# Shaping a minibinder against odorant binding protein 6

## The starting design

The starting design is a 73-residue minibinder with three helices, modelled against odorant binding protein 6 from Rutelinae.

Target sequence: MRSIFVVTLLFGSFLSIHADAEYEAEKQKLRQKAVGLMTECKDKVGASAEDVQALTNKQLPTTDKGFCLIECIFTNGNVMKNGKLDVQGTLQVLDTALSKNPDAKKKTTAVLQTCEKEVGAGGANGCETAKLIAECFKKEAKK

Starting binder sequence: NNPSSREKLKAILLIAIILIIFMGPANGGENEEELDELLQELVEIMESGDSEEAEKRAQEVLEEIIDIIAAAQ

Structure prediction before any mutation:
């Protein structure tokens, strides 16, 4: 009885450890696919893998090409259009998802409108404008 | 092949990434695991097809992401 119990506990621990490792490996594979869309922008603008990794760590890149990476992501997500923040384009993508949460809709709309006003005409180019929008989003979302 | 649906799915996934990165909780925050799983679900939806059904499912996942981000505030 004790020997069977000990073997059962060790076998159960081994299966749990193996299942956790397999789960983490599958999760890492799926995360790499989500990052793949950012990699298209990275290659298009000539940004680095380090610039992408900064974004996946929720940090701003520190390079000019890293700001161009943000512009490419914002443009393909309909957050930017013609080098400027596109509040209507953003809300159009989010309309269905926001429809059942009016408080989230109000906050999201307020962040977008505030950042449209603060960024205004933007920086010297679309890449710098994307940096200003990203900084404003991070600041306003904390409020 | 429906380029309009694929472009919409791509926009939904990218806007979810934007919300999580720039408007979501900090790294190591309370909901990081759940948001990561929802992003993975969006990727799977986009890879499974580019139909109106896929768009509807993606919008439902985006709604869950928004609810988590809003509740974390």
């Amino acid at each position: 009885m004790r020997s069977i119990f000990v073997v059962t506990l060790l076998f159960g621990s081994f299966l749990s450890i193996h299942a956790d490792a397999e789960y983490e490996a599958e999760k890492q594979k799926l995360r790499q696919k989500a990052v793949g869309l950012m990699t298209e922008c990275k290659d298009k603008v000539g940004a680095s893998a380090e610039d992408v990794q900064a974004l996946t760590n929720k940090q701003l890149p520190t390079t000019d090409k890293g700001f161009c990476l943000i512009e490419c992501i914002f443009t393909n997500g309909n957050v930017m259009k013609n080098g400027k923040l596109d509040v209507q384009g953003t809300l159009q993508v989010l309309d269905t998802a926001l429809s059942k949460n009016p408080d989230a809709k109000k906050k999201t709309t307020a962040v977008l409108q505030t950042c449209e006003k603060e960024v205004g005409a933007g920086g010297a180019n679309g890449c710098e404008t994307a940096k200003l929008i990203a900084e404003c989003f991070k600041k306003e979302a904390k409020k | 092949n429906n380029p309009s649906s694929r472009e919409k799915l791509k926009a939904i996934l990218l806007i979810a990434i934007i919300l999580i990165i720039f408007m979501g909780p900090a790294n190591g925050g309370e909901n990081e695991e759940e948001l990561d799983e929802l992003l993975q679900e969006l990727v799977e939806i986009m890879e499974s097809g580019d139909s109106e059904e896929a768009e509807k499912r993606a919008q439902e996942v985006l709604e869950e992401i928004i609810d988590i981000i809003a509740a974390a505030q």

Helix 1 of the binder lays a row of hydrophobic side chains, including I15, I18 and F22, against a largely nonpolar target surface that takes in I73, F74, L94 and F137. The loop that follows meets target N57 and K58. Helix 2 runs past target L30 to L37, while helix 3 covers the stretch from target V93 to N101.

Every structure and effect described here comes from computational prediction, and no binding has been measured. Each mutant adds one mutation to the best design so far and is compared with that design.

## Side chains along helices 2 and 3

The first mutant, E33Q, removes the charge from a helix 2 glutamate that hydrogen bonds to target Y23. The change is predicted to be neutral. Glutamine keeps the hydrogen bond and also rests against the tyrosine, so the charge appears dispensable. The starting design remains the best design so far.

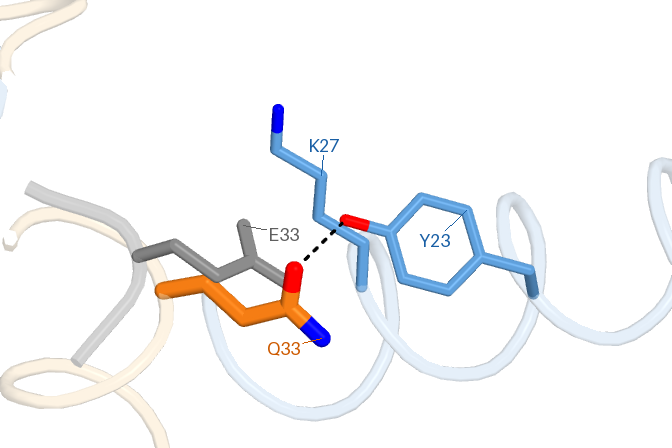
Binder mutation E33Q beside target Y23 and K27, with the old side chain in gray, the new one in orange and target residues in blue. The close-ups each come from a single predicted structure, whose polar contacts are dashed; a bond that most other predictions lack is treated as absent in the text.

E37K reverses the charge at another helix 2 position, where the glutamate has no consistent partner on the target. It is expected neither to help nor to hurt, and is not kept. Lysine finds no partner either, which probably explains why the sign of the charge matters so little.

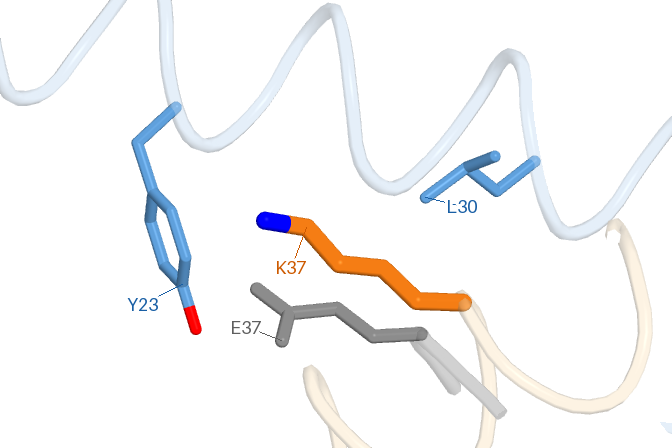
Binder mutation E37K, shown with target Y23 and L30.

Farther along helix 2, E47Y replaces a glutamate that only grazes target K33. Predicted binding stays about the same. The tyrosine lies against K33, while binder E33 loses its hydrogen bond to target Y23. A little extra contact at this edge seems to be worth little, and E47 stays.

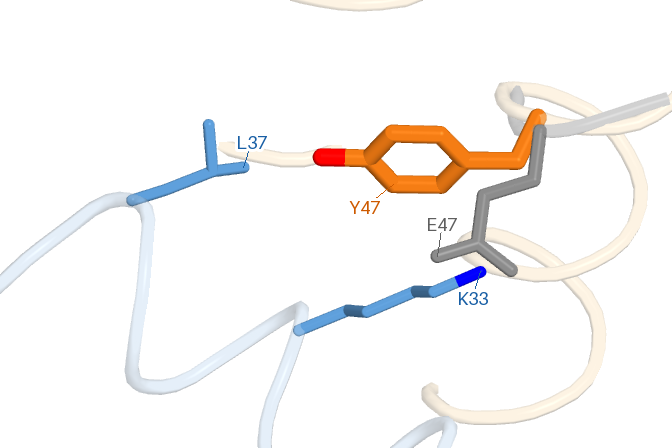
Binder mutation E47Y near target K33 and L37.

On helix 3, A70E puts an acidic side chain in place of an alanine that brushes target N101 and A104. This mutation is also predicted to be neutral and is set aside. The glutamate reaches target D103 and A104, but it brings its negative charge close to that of D103. Added contact and repulsion may roughly cancel.

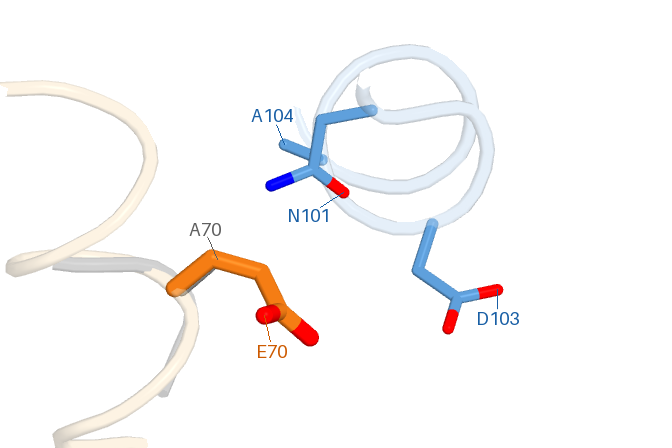
Binder mutation A70E with target N101, D103 and A104.

## The surface around target L94 and A97

L19F enlarges a helix 1 leucine that makes only marginal contact with target L94. The prediction shows no real change in binding. The ring reaches target T90, L94 and T108, and helix 3 adjusts: binder I66 trades target A97 for L94, and binder A70 gains contact with A104 and a backbone hydrogen bond to K107. The site evidently has room for a ring without rewarding it, so L19 is retained.

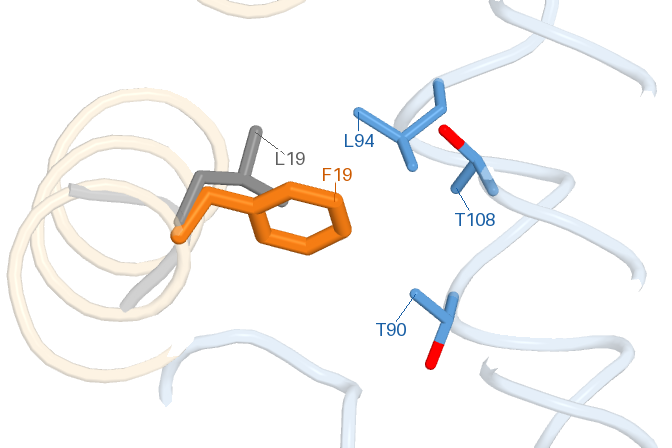
Binder mutation L19F among target T90, L94 and T108.

E63K reverses the charge of a helix 3 glutamate that lies against target A97 and K100. Its predicted effect is neutral, and it is not carried forward. Lysine keeps the contact with A97 but loses K100, suggesting that the pairing of opposite charges there contributes little.

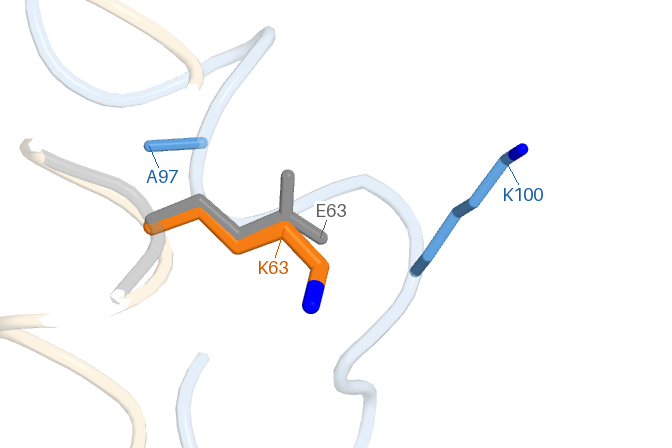
Binder mutation E63K beside target A97 and K100.

Next door, L62F substitutes an aromatic ring for the leucine that sits against target L94 and A97. It is predicted to weaken binding greatly and is discarded. Phenylalanine touches the same residues, but the effects spread. Binder I15 loses target T90, I18 loses V79 and E33 loses its hydrogen bond to Y23, although M23 gains V111. A plausible reading is that the ring is too bulky for this space and disturbs the seating of helix 1.

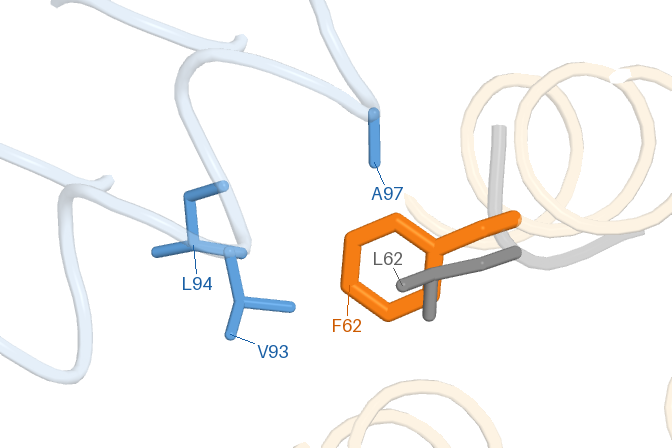
Binder mutation L62F with target V93, L94 and A97.

## The loop and the body of helix 1

In the loop after helix 1, A26K replaces an alanine that just skims target K58. This is expected to hurt binding badly, so alanine stays. The new lysine comes close to target K142, and the salt bridge between binder D36 and target R31 disappears. Repulsion is a likely cause, since the loop already lies beside a lysine-rich part of the target.

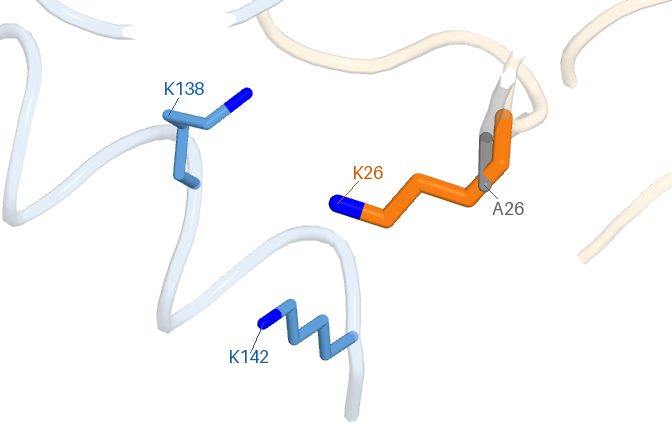
Binder mutation A26K near target K138 and K142.

A11F places a large side chain on helix 1 where alanine lightly touches target N76, G77, N78 and V93. The mutation is predicted to be deleterious and is dropped. The ring meets G77, N78 and V93, and binder I21 and A70 gain contacts, but I15 loses target V79 and T90, and M23 loses A141. The ring may act as a wedge, making its own contacts at the expense of established hydrophobic ones.

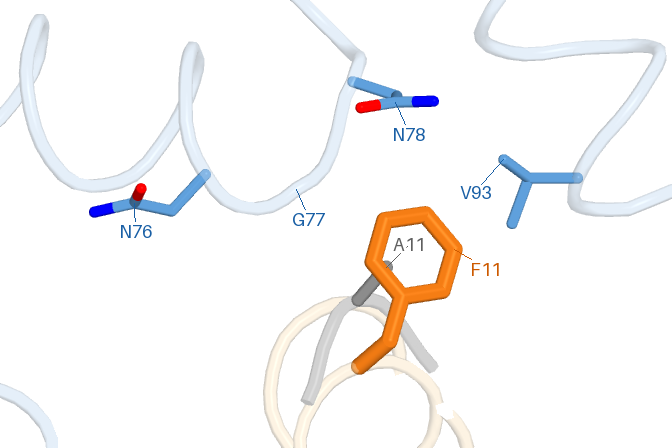
Binder mutation A11F against target N76, G77, N78 and V93.

I18L moves the branch point of a helix 1 side chain that nestles among target I73, F74 and V79. Binding is predicted to be essentially unchanged. Leucine keeps I73 and F74 but not V79. Binder K10 gains a hydrogen bond to target N76, L14 and I15 reach G77, and M23 loses F137. Either aliphatic shape seems to fit, and the best design so far keeps isoleucine.

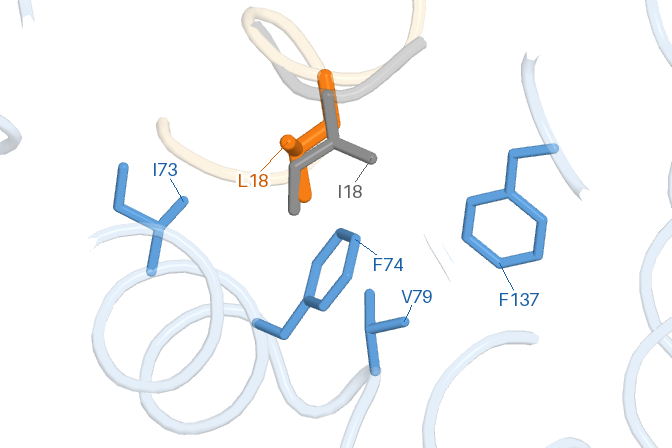
Binder mutation I18L with target I73, F74, V79 and F137.

## Helix 2 beside target L30

Q40E adds a negative charge to a binder glutamine that rests on target L30. It is predicted to be neutral and is not adopted. The glutamate keeps L30 and forms a salt bridge with target K33. Exposed salt bridges often yield little because water competes for both partners, and that may be the case here.

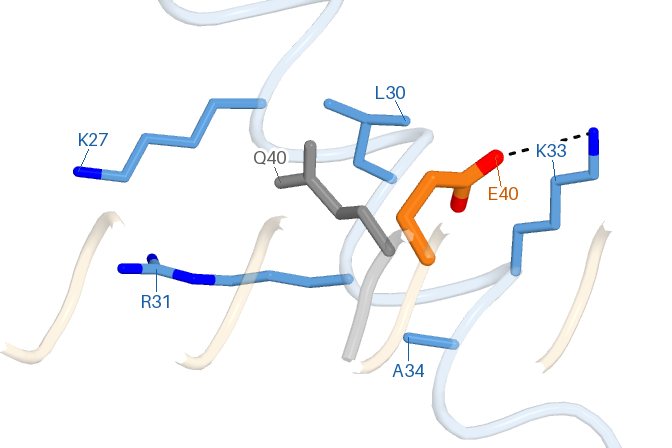
Binder mutation Q40E alongside target K27, L30, R31, K33 and A34.

E37W returns to the binder glutamate that lacks a regular target partner, this time with the largest aromatic side chain. No appreciable change in binding is expected. Tryptophan does reach target E26 and L30, yet it fares like glutamate and lysine. Position 37 appears too peripheral for its chemistry to count, and is left as it was.

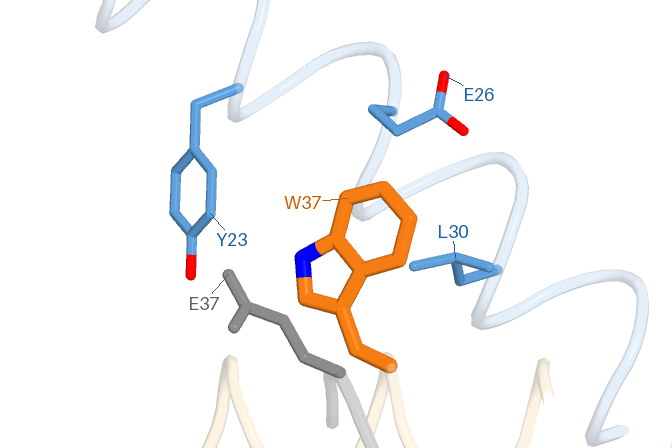
Binder mutation E37W with target Y23, E26 and L30.

## Helix 1 and the turn that follows it

P25K replaces the loop proline whose backbone hydrogen bonds to target K58. The mutation is predicted to be strongly deleterious and is rejected. The hydrogen bond is gone, leaving only a glancing contact with K58. Proline restricts the backbone and probably holds the turn in position, whereas lysine frees it and adds positive charge near a positive partner.

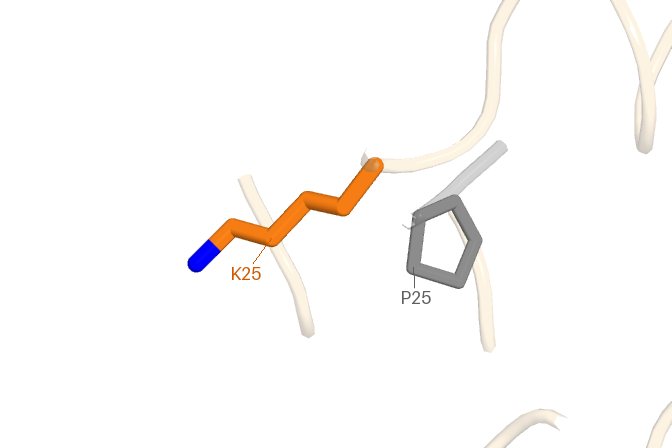
Binder mutation P25K, with no target residue close enough to be drawn.

F22V shrinks the helix 1 phenylalanine that sits in a pocket formed by target L55, F74, A134, F137 and K138. A large loss of binding strength is predicted, and F22 is kept. Valine reaches only F137 and K138. Binder L14, I20 and I21 pick up contacts, but I15 and I18 lose some, and the P25 hydrogen bond to target K58 breaks. Valine is apparently too short to fill the pocket and anchor the helix.

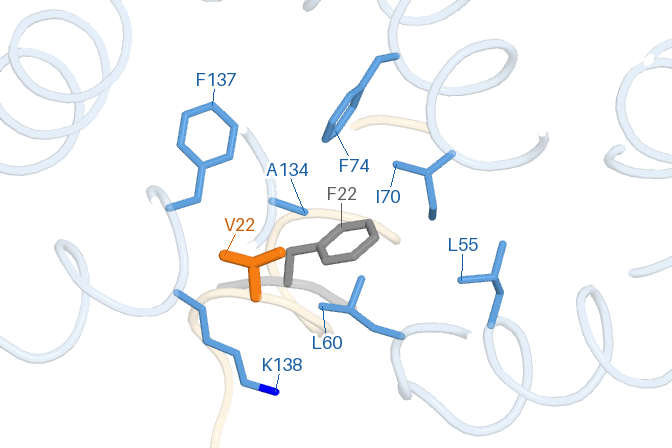
Binder mutation F22V among target L55, L60, I70, F74, A134, F137 and K138.

M23F exchanges the neighboring methionine, which lies against target F137 and A141, for an aromatic residue. It is predicted to strengthen binding, and this mutant becomes the best design so far. The ring keeps both partners and adds target V111, while binder F22 now touches L60. The I18 contact with target V79 is lost, as are the hydrogen bonds from binder N27 and E33. A broad, rigid ring probably covers this hydrophobic patch well enough to outweigh those losses.

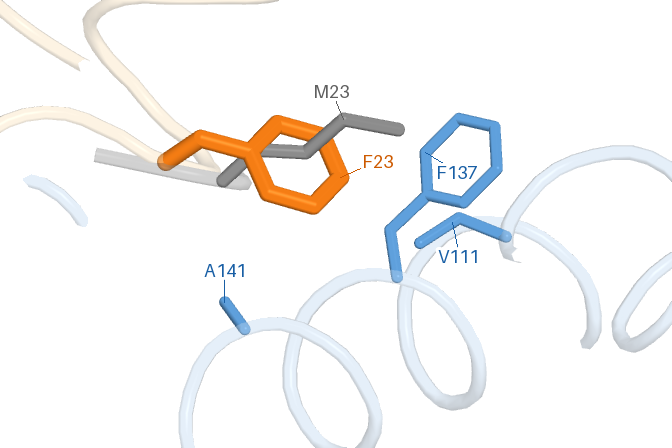
Binder mutation M23F with target V111, F137 and A141.

In the design carrying F23, L14F enlarges a helix 1 leucine that contacts target N76. The change is predicted to be beneficial, so the double mutant is now the best design so far. Phenylalanine keeps N76 and extends to target I73. Binder A11 also settles against V93, and N27 hydrogen bonds to the backbone of T56. The ring seems to reach nonpolar surface that leucine left uncovered, without crowding its neighbors.

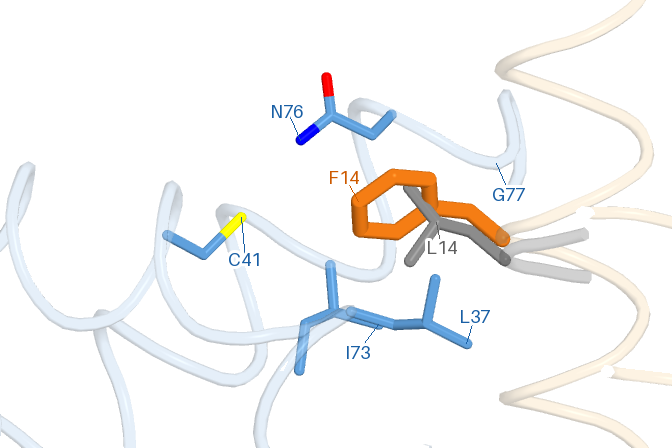
Binder mutation L14F with target L37, C41, I73, N76 and G77.

## Positions facing target K33, K58 and F137

With F14 and F23 in place, binder Q40 lies against target K33, and Q40D swaps it for a short acidic side chain. The predicted effect is neutral, so glutamine stays. Aspartate touches target L30 and forms a salt bridge with K33. As with glutamate, this charge pair appears to offer no net gain.

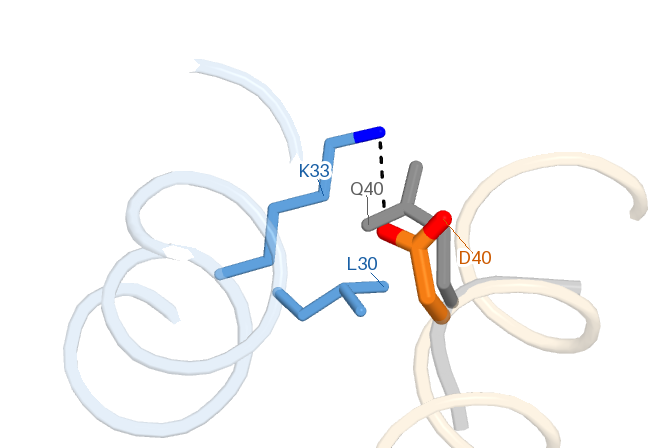
Binder mutation Q40D beside target L30 and K33.

A26N gives an uncharged polar side chain to the loop position where alanine grazes target K58. It is expected to leave binding about the same and is not kept. Asparagine likewise only skims K58, and binder N27 loses its hydrogen bond to T56. This tolerance suggests that the earlier trouble with lysine came from its charge or length, rather than from a strict need for alanine.

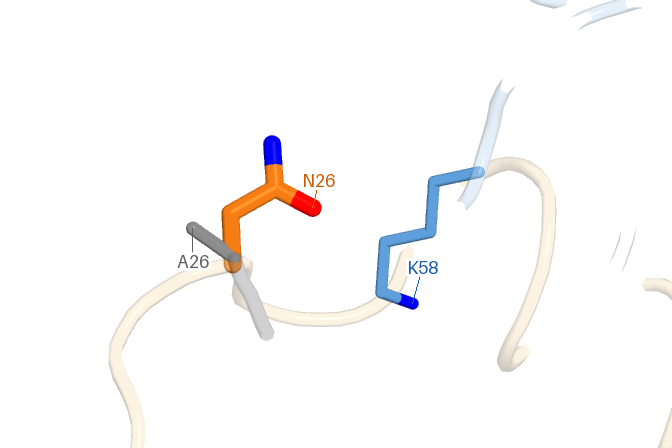
Binder mutation A26N near target K58.

F22D puts aspartate in place of the ring that now contacts target L60, F74, A134, F137 and K138. It is predicted to weaken binding severely and is discarded. Only the contact with F137 survives. Like valine, aspartate probably leaves much of the pocket empty, and it also brings a charge into largely nonpolar surroundings.

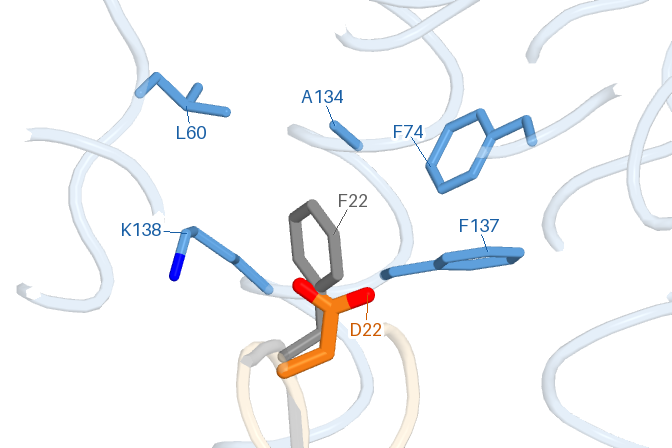
Binder mutation F22D among target L60, F74, A134, F137 and K138.

## The resulting complex

The best design overall carries M23F and L14F. It is predicted to bind more strongly than the starting design, and its interface is modelled with confidence.

Final binder sequence: NNPSSREKLKAILFIAIILIIFFGPANGGENEEELDELLQELVEIMESGDSEEAEKRAQEVLEEIIDIIAAAQ

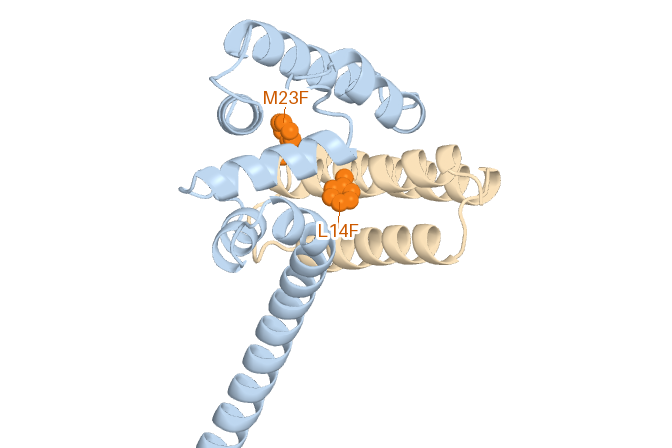
The whole final complex, with the target in pale blue, the binder in pale orange and the side chains that differ from the start as orange spheres.

## What this target wants from a binder

The predictions favor a hydrophobic helix 1 whose side chains match the space available. Binder position 22 needs a large nonpolar residue for the pocket around target F74, A134 and F137, where phenylalanine far outperforms valine and aspartate. Aromatic rings are also favored at position 23, against target V111, F137 and A141, and at position 14, against I73 and N76. Between them, I15 and either isoleucine or leucine at position 18 supply aliphatic contacts.

Extra bulk is not favored everywhere. The models prefer alanine to phenylalanine at binder position 11 and, strongly, leucine to phenylalanine at position 62, while a ring at position 19 adds nothing. In the loop, they favor keeping P25 with its backbone hydrogen bond to target K58, and avoiding lysine at positions 25 and 26.

Binder positions 33, 37, 40, 47, 63 and 70 tolerate the substitutions tried, but neither new salt bridges nor added surface there improves predicted binding. The predicted gains come from better coverage of the target's hydrophobic surface next to the helix 1 contacts already in place.